Student: The target is the transcriptional regulator MraZ from Planctomycetota.

Target sequence: MAIFTGKHLHTIDEKNRLAIPSSIRKCIDEEKEGKGFYITPGMDKCLALYSPLHFEETSTKVSEPMFTNKKARTFQRLFFSMSFGVVTCDKQGRIIIPQQHKDYAGLKRDVIIVGVMDKIEIWDSQCWNEFEADNSQNFESDAEDLFRLGSVPSP

Starting minibinder: HNLTPAEKREKMRQKIIRYYERLRDDYIKLIEAYAKKDTDDAKKALKVVEQHIEELKDDPNVNNSDMITHFNNAFNFFLKLKEKLAQ

Predicted complex (target, then binder):
């Protein structure tokens, strides 16, 4: 599976096209993961991009919650009703972002493309800066909480 | 309150390095615990964590907020991998 890192400042043009950095595109093994991307709503005010393989895995996980769980059904409807794909890069490495996805994430001209290990996120640049600033304030307490969740059995 | 902004950034950078080193060690433990399974994604993520540690140690002016974001992303991915490998 491709691993994505880094933060890339880019723009969406007047035709709703967004260049995907070549460093991101080069990480993808298209034979294993499929060609192109699915665009989905993110868990925050952002978009997520998935390879076809990762979209299949994520879709299976989103479908697993019990049908009586109202929050799970609400997220399932949002996720699948707004999943759009497959979008492929043009010769200049650009994808088209549908207007409904721009509206969902509040995307304007200036965006940040962020690698989030197994997926890519697209944020409005102002929204990203606010998110990052907020998260930095609680770093130590958040990190200690994560380590409590993440204990690994000794071999 | 008598620390300069530069001294505060440097103290935070050192804290971030220590948390990254703990995460690196947890990735190593995860790979060892599940050595009989497909751990390729965990090994790739470990390399990313190690690269961030090197970046932090080599550049005193690294953006701490960026590194904190990368740490959170790598830790959340660690939790996903742990769940997947435990199945």
């Amino acid at each position: 599976m491709a691993i994505f890192t880094g933060k890339h400042l880019h723009t969406i043009d007047e035709k709703n096209r967004l260049a995907i950095p070549s460093s991101i595109r080069k990480c993808i093994d298209e034979e294993k993961e499929g060609k192109g991307f699915y665009i989905t709503p993110g868990m925050d005010k952002c978009l997520a991009l998935y390879s076809p393989l990762h979209f299949e895995e994520t879709s299976t996980k989103v479908s697993e919650p019990m049908f009586t769980n109202k929050k799970a059904r609400t997220f399932q409807r949002l996720f699948f009703s707004m999943s759009f794909g497959v979008v492929t890069c043009d010769k200049q490495g650009r994808i088209i972002i549908p207007q409904q996805h721009k509206d969902y994430a509040g995307l304007k001209r200036d965006v940040i493309i962020v690698g989030v290990m197994d997926k890519i996120e697209i944020w409005d640049s102002q929204c990203w800066n606010e998110f990052e600033a907020d998260n930095s304030q609680n770093f130590e307490s958040d990190a200690e909480d994560l380590f409590r969740l993440g204990s690994v059995p000794s071999p | 309150h008598n620390l300069t902004p530069a001294e505060k950034r440097e103290k935070m950078r050192q804290k971030i390095i220590r948390y990254y080193e703990r995460l690196r060690d947890d990735y190593i433990k995860l790979i060892e615990a599940y050595a009989k399974k497909d751990t390729d994604d965990a090994k790739k993520a470990l390399k990313v964590v190690e690269q961030h540690i090197e970046e932090l140690k080599d550049d005193p002016n690294v953006n701490n907020s960026d590194m904190i974001t990368h740490f959170n992303n790598a830790f959340n991915f660690f939790l996903k991998l742990k769940e997947k490998l435990a199945q």

Tutor: All structures here are computer models, and the binding effects are predicted from them rather than measured.

Student: Should D to T at binder position 66 be considered a gain-of-binding variant?

Tutor: Yes, it gains predicted binding. On helix 3, aspartate forms a salt bridge with target K7 but sits near the negative E132. Threonine hydrogen-bonds to both, probably relieving repulsion, and binder T69 gains a hydrogen bond to target N135. This becomes the reference, the best design so far, on which further swaps are made and judged.

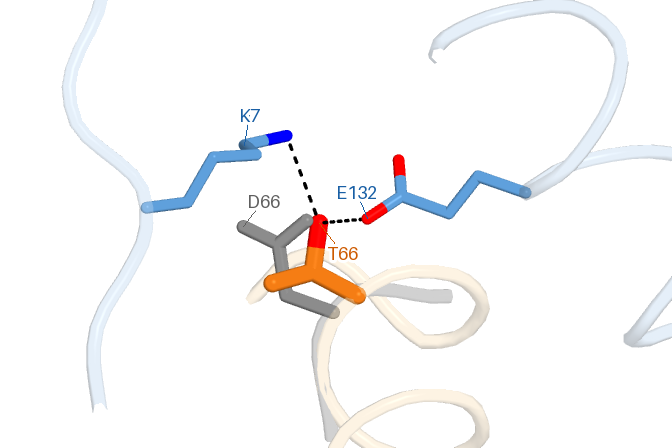
D to T at position 66, with the old side chain gray, the new one orange, and target K7 and E132 blue. Here and below, any dashes link polar atoms that lie close in one sampled model; a bond that most other predictions lack is treated as absent in the text.

Student: What do S to K at position 65, F to I at 75 and K to N at 82 do to affinity?

Tutor: They sharply reduce predicted affinity. In the reference, these helix 3 residues respectively hydrogen-bond to target S136, pack against L146 and F147, and hydrogen-bond to the S151 backbone. The variant cannot be placed reliably, so its contacts are unknown, and no single swap takes the blame.

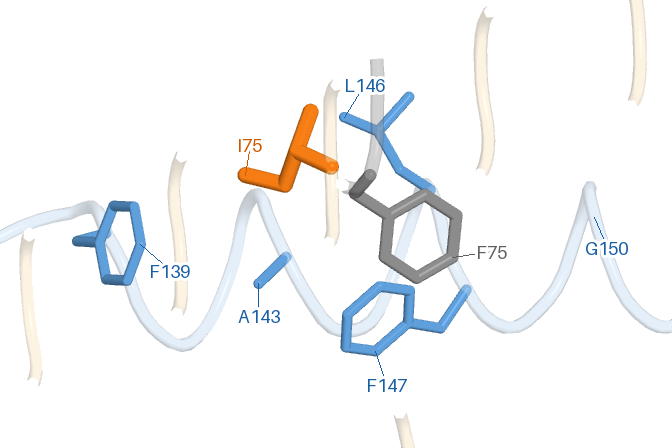
F to I at position 75, with target F139, A143, L146, F147 and G150.

Student: Does R to N at position 22 leave binding unchanged?

Tutor: No, predicted binding falls steeply. This helix 1 arginine forms a salt bridge with target E144 and rests against F147. No dependable complex emerges, but short, neutral asparagine presumably cannot do both jobs.

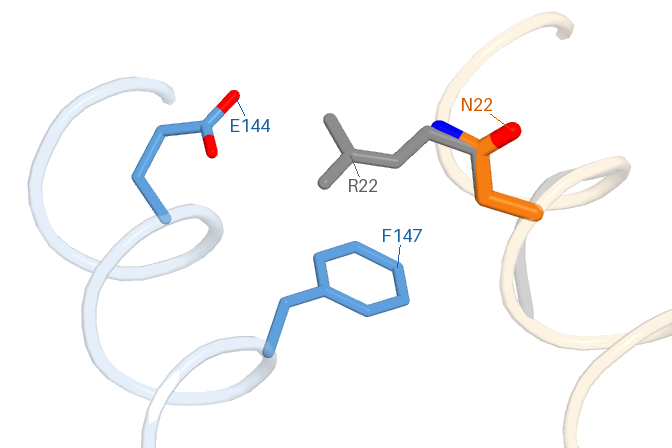
R to N at position 22, overlaid on the reference pose, with target E144 and F147.

Student: What's A to L at position 74 likely to do to binding?

Tutor: Likely nothing much. Either helix 3 residue touches target M117, while binder V48 loses its contact with that methionine. The extra bulk may just trade one contact for another, and the reference keeps alanine.

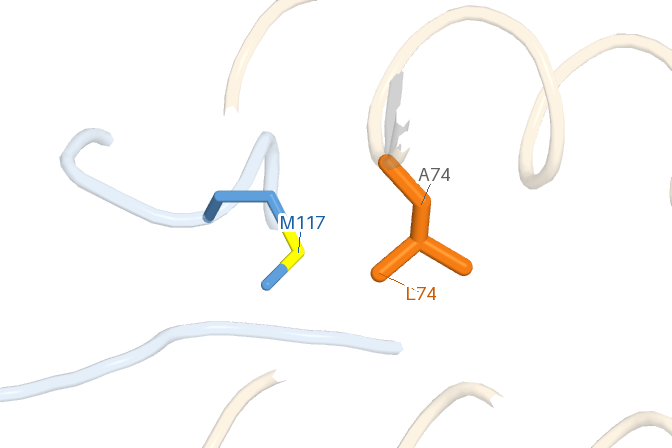
A to L at position 74, with target M117.

Student: Do L to M at position 23 and V to L at 48 make a gain-of-binding variant?

Tutor: No, it loses predicted binding. Position 23 on helix 1 still meets target F147, while 48 on helix 2 keeps target T5 but exchanges M117 for I3. Binder T69 loses its hydrogen bond to target N135, though other contacts form, so the cause is unclear.

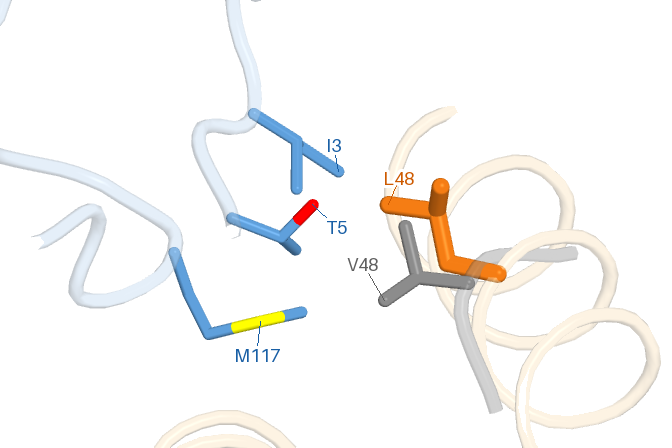
V to L at position 48, with target I3, T5 and M117.

Student: What do R to I at position 22 and I to L at 68 do to affinity?

Tutor: They greatly reduce computed affinity, leaving no trustworthy pose. Isoleucine cannot replace arginine's salt bridge to target E144, a plausible cause. However, binder I68 normally lies against target S136 and F139, and reshaping it may also hurt.

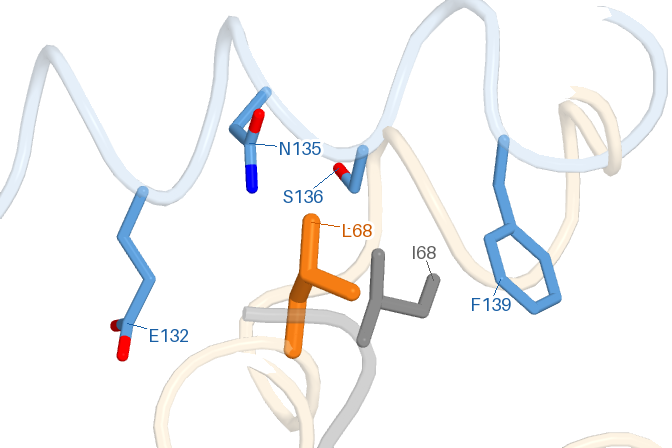
I to L at position 68, overlaid on the reference pose, with target E132, N135, S136 and F139.

Student: Do M to R at position 12 and F to Y at 77 leave binding unchanged?

Tutor: No, predicted binding goes up. On helix 1, methionine only grazes target F139, whereas arginine hydrogen-bonds to the S136 backbone and pairs with E140. On helix 3, tyrosine keeps phenylalanine's contacts with target I3, M117 and D118. Elsewhere, binder E83 gains a salt bridge to target K61, and hydrogen bonds to target N135 disappear. Neither swap is tested alone, and both enter the reference.

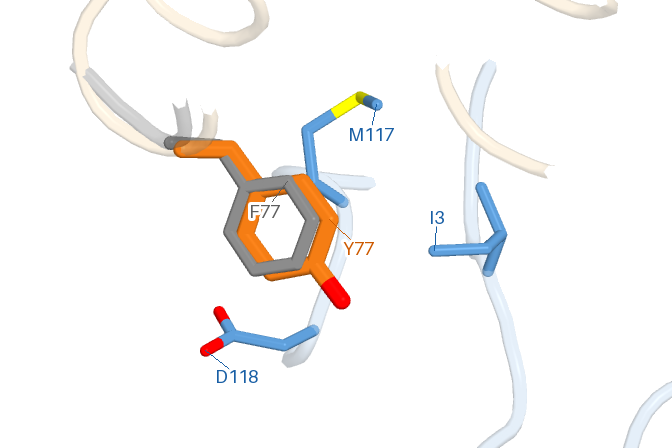
F to Y at position 77, with target I3, M117 and D118.

Student: What are K to R at position 44 and N to L at 72 likely to do?

Tutor: Likely diminish binding. On helix 2, arginine keeps lysine's hydrogen bond to the target's M1 backbone and its packing on I3. On helix 3, asparagine brushes target L146, while leucine settles against N135. The cost may be indirect, since binder Y19, D26 and E83 lose contacts with target E140, F147 and K61, respectively.

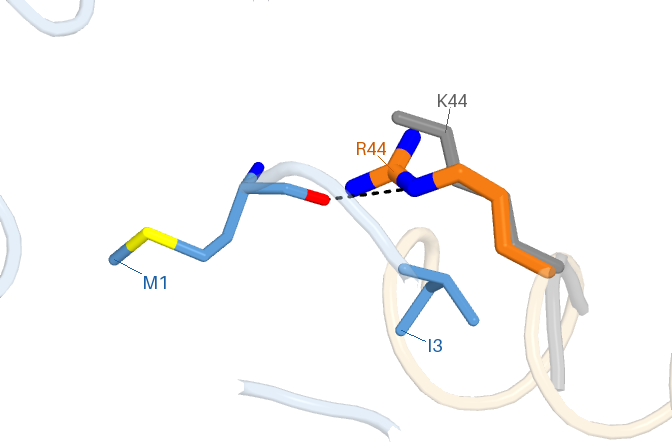
K to R at position 44, with target M1 and I3.

Student: Should D to L at position 26, N to D at 73 and L to F at 79 count as a gain-of-binding variant?

Tutor: Yes, it gains modelled binding. Leucine on helix 1 keeps target F147 and adds G150. Phenylalanine on helix 3 keeps target L149 and adds L146 and G150. Position 73 still meets target V116. Fuller coverage of the hydrophobic patch may outweigh the loss of binder R12's salt bridge to target E140, though the swaps cannot be separated. All three join the reference.

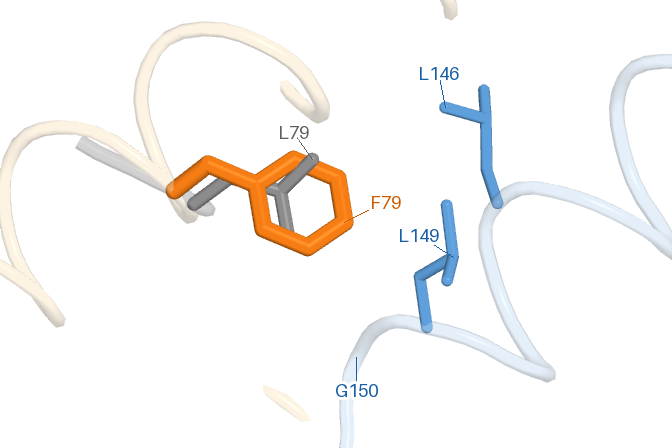
L to F at position 79, with target L146, L149 and G150.

Student: What does R to K at position 22 do to affinity?

Tutor: It reduces predicted affinity. Lysine still lies against target F147 but loses the salt bridge to E144. Positive charge alone seems insufficient, and arginine's longer reach and broad charged tip probably matter.

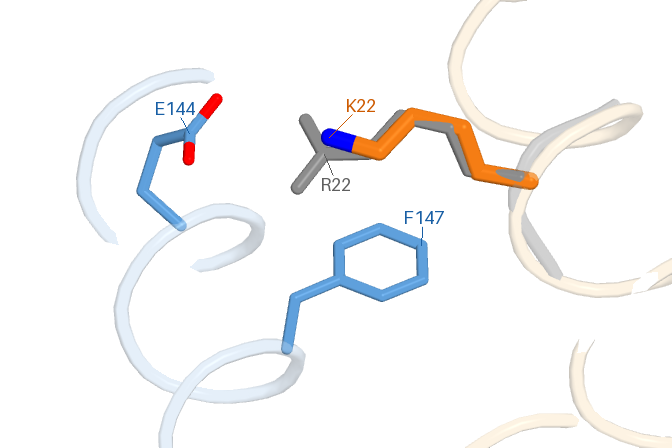
R to K at position 22, with target E144 and F147.

Student: Do R to F at position 22, L to I at 30 and T to E at 69 leave binding unchanged?

Tutor: No, computed binding drops sharply, and the binder's placement is uncertain. Phenylalanine cannot form arginine's salt bridge with target E144. The other swaps may also disturb packing, since binder L30 and T69 normally touch target V152 and W128, respectively.

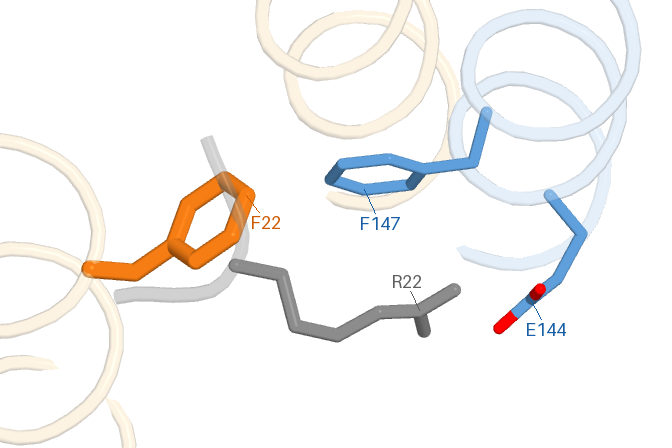
R to F at position 22, overlaid on the reference pose, with target E144 and F147.

Student: What's D to E at position 41 likely to do to binding?

Tutor: Likely diminish it greatly. This helix 2 aspartate hydrogen-bonds to the target's M1 backbone, whereas glutamate merely rests against M1. Binder S65 also loses its hydrogen bond to target S136. With charge unchanged, the extra length probably spoils the geometry.

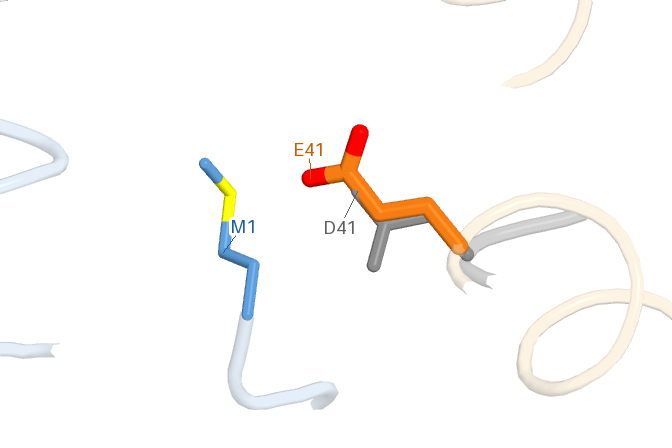
D to E at position 41, with target M1.

Student: Do R to Q at position 12 and H to L at 52 make a gain-of-binding variant?

Tutor: No, the predicted loss is large. In the reference, arginine hydrogen-bonds to the target's S136 backbone, and the helix 2 histidine hardly reaches target T5. Without a reliable model of the variant, contacts cannot show which swap matters.

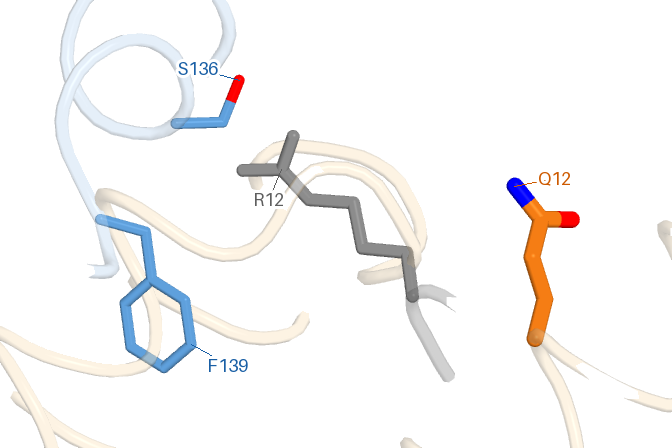
R to Q at position 12, overlaid on the reference pose, with target S136 and F139.

Student: What do I to L at position 16, I to L at 68 and F to L at 78 do to affinity?

Tutor: They cut predicted affinity severely. Positions 16 and 68 keep target F139, although 68 shifts from target S136 to N135. At 78 on helix 3, phenylalanine covers target G150 and V152, while leucine makes no lasting contact. Binder Y19, L26 and F71 also lose some packing, despite gains elsewhere. Losing the ring may contribute, but that swap is not isolated.

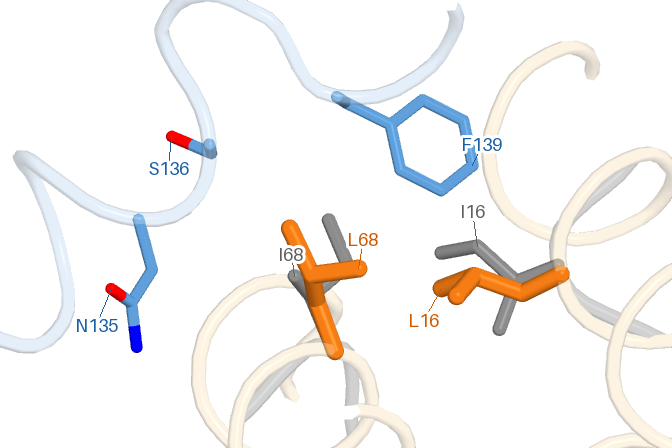
I to L at positions 68 and 16, with target N135, S136 and F139.

Student: Does L to I at position 23 leave binding unchanged?

Tutor: No, expected binding goes far down. Leucine only skims target F147 in this reference, and isoleucine packs against it, yet binder K29 and A74 lose their respective contacts with target V152 and M117. Leucine's shape may help seat the helices, but the local contact does not explain the drop.

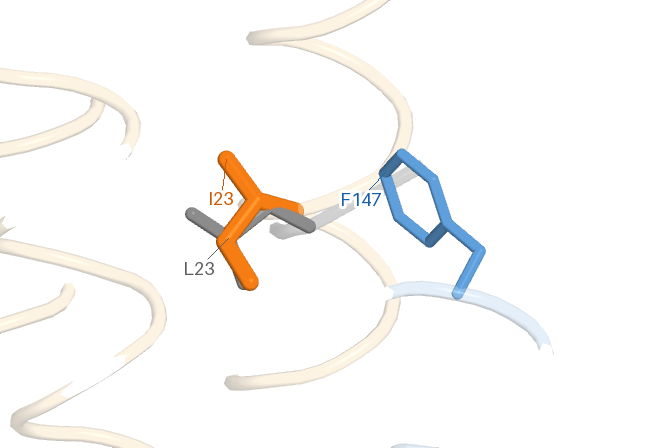
L to I at position 23, with target F147.

Student: What are K to F at position 15, L to H at 26 and Y to L at 77 likely to do?

Tutor: Likely weaken binding greatly, with no convincing bound arrangement. The swaps remove lysine's salt bridge to target E140, put a more polar residue where leucine meets target F147 and G150, and take away the ring against target I3, M117 and D118. Any of these could contribute.

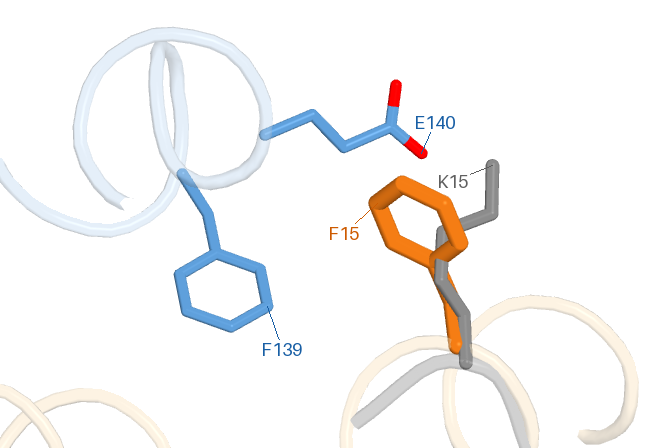
K to F at position 15, overlaid on the reference pose, with target F139 and E140.

Student: Which design comes out best overall?

Tutor: The current reference, whose predicted binding is far better than the starting design's. It carries M to R at position 12, D to L at 26, D to T at 66, N to D at 73, F to Y at 77 and L to F at 79.

Final sequence: HNLTPAEKREKRRQKIIRYYERLRDLYIKLIEAYAKKDTDDAKKALKVVEQHIEELKDDPNVNNSTMITHFNDAFNYFFKLKEKLAQ

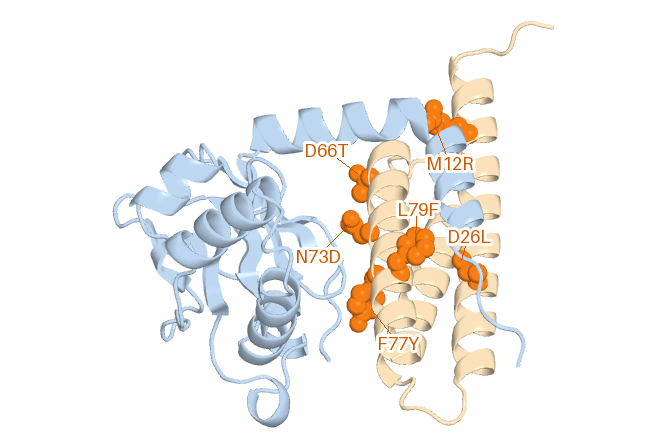
The final complex, with the target pale blue, the binder pale orange, and side chains that differ from the start as orange spheres.

Student: What does this target want from a binder?

Tutor: The predictions favor aromatic and hydrophobic coverage of the target from F139 to V152, supplied by binder Y19, L26, F71, F75, F78 and F79, along with a ring at 77 against target I3 and M117.

Around that packing, they favor well-fitted polar side chains: arginine at 22 for target E144, aspartate at 41 for the target's M1 backbone, and neutral threonine at 66 between target K7 and E132. Single swaps support those three, while arginine at 12 and the aromatic choices rest on combined variants or modelled contacts.

They disfavor a negative charge at 66 and every tested replacement of arginine at 22. Even conservative swaps deserve caution, since R to K at 22, L to I at 23 and D to E at 41 each cost predicted binding.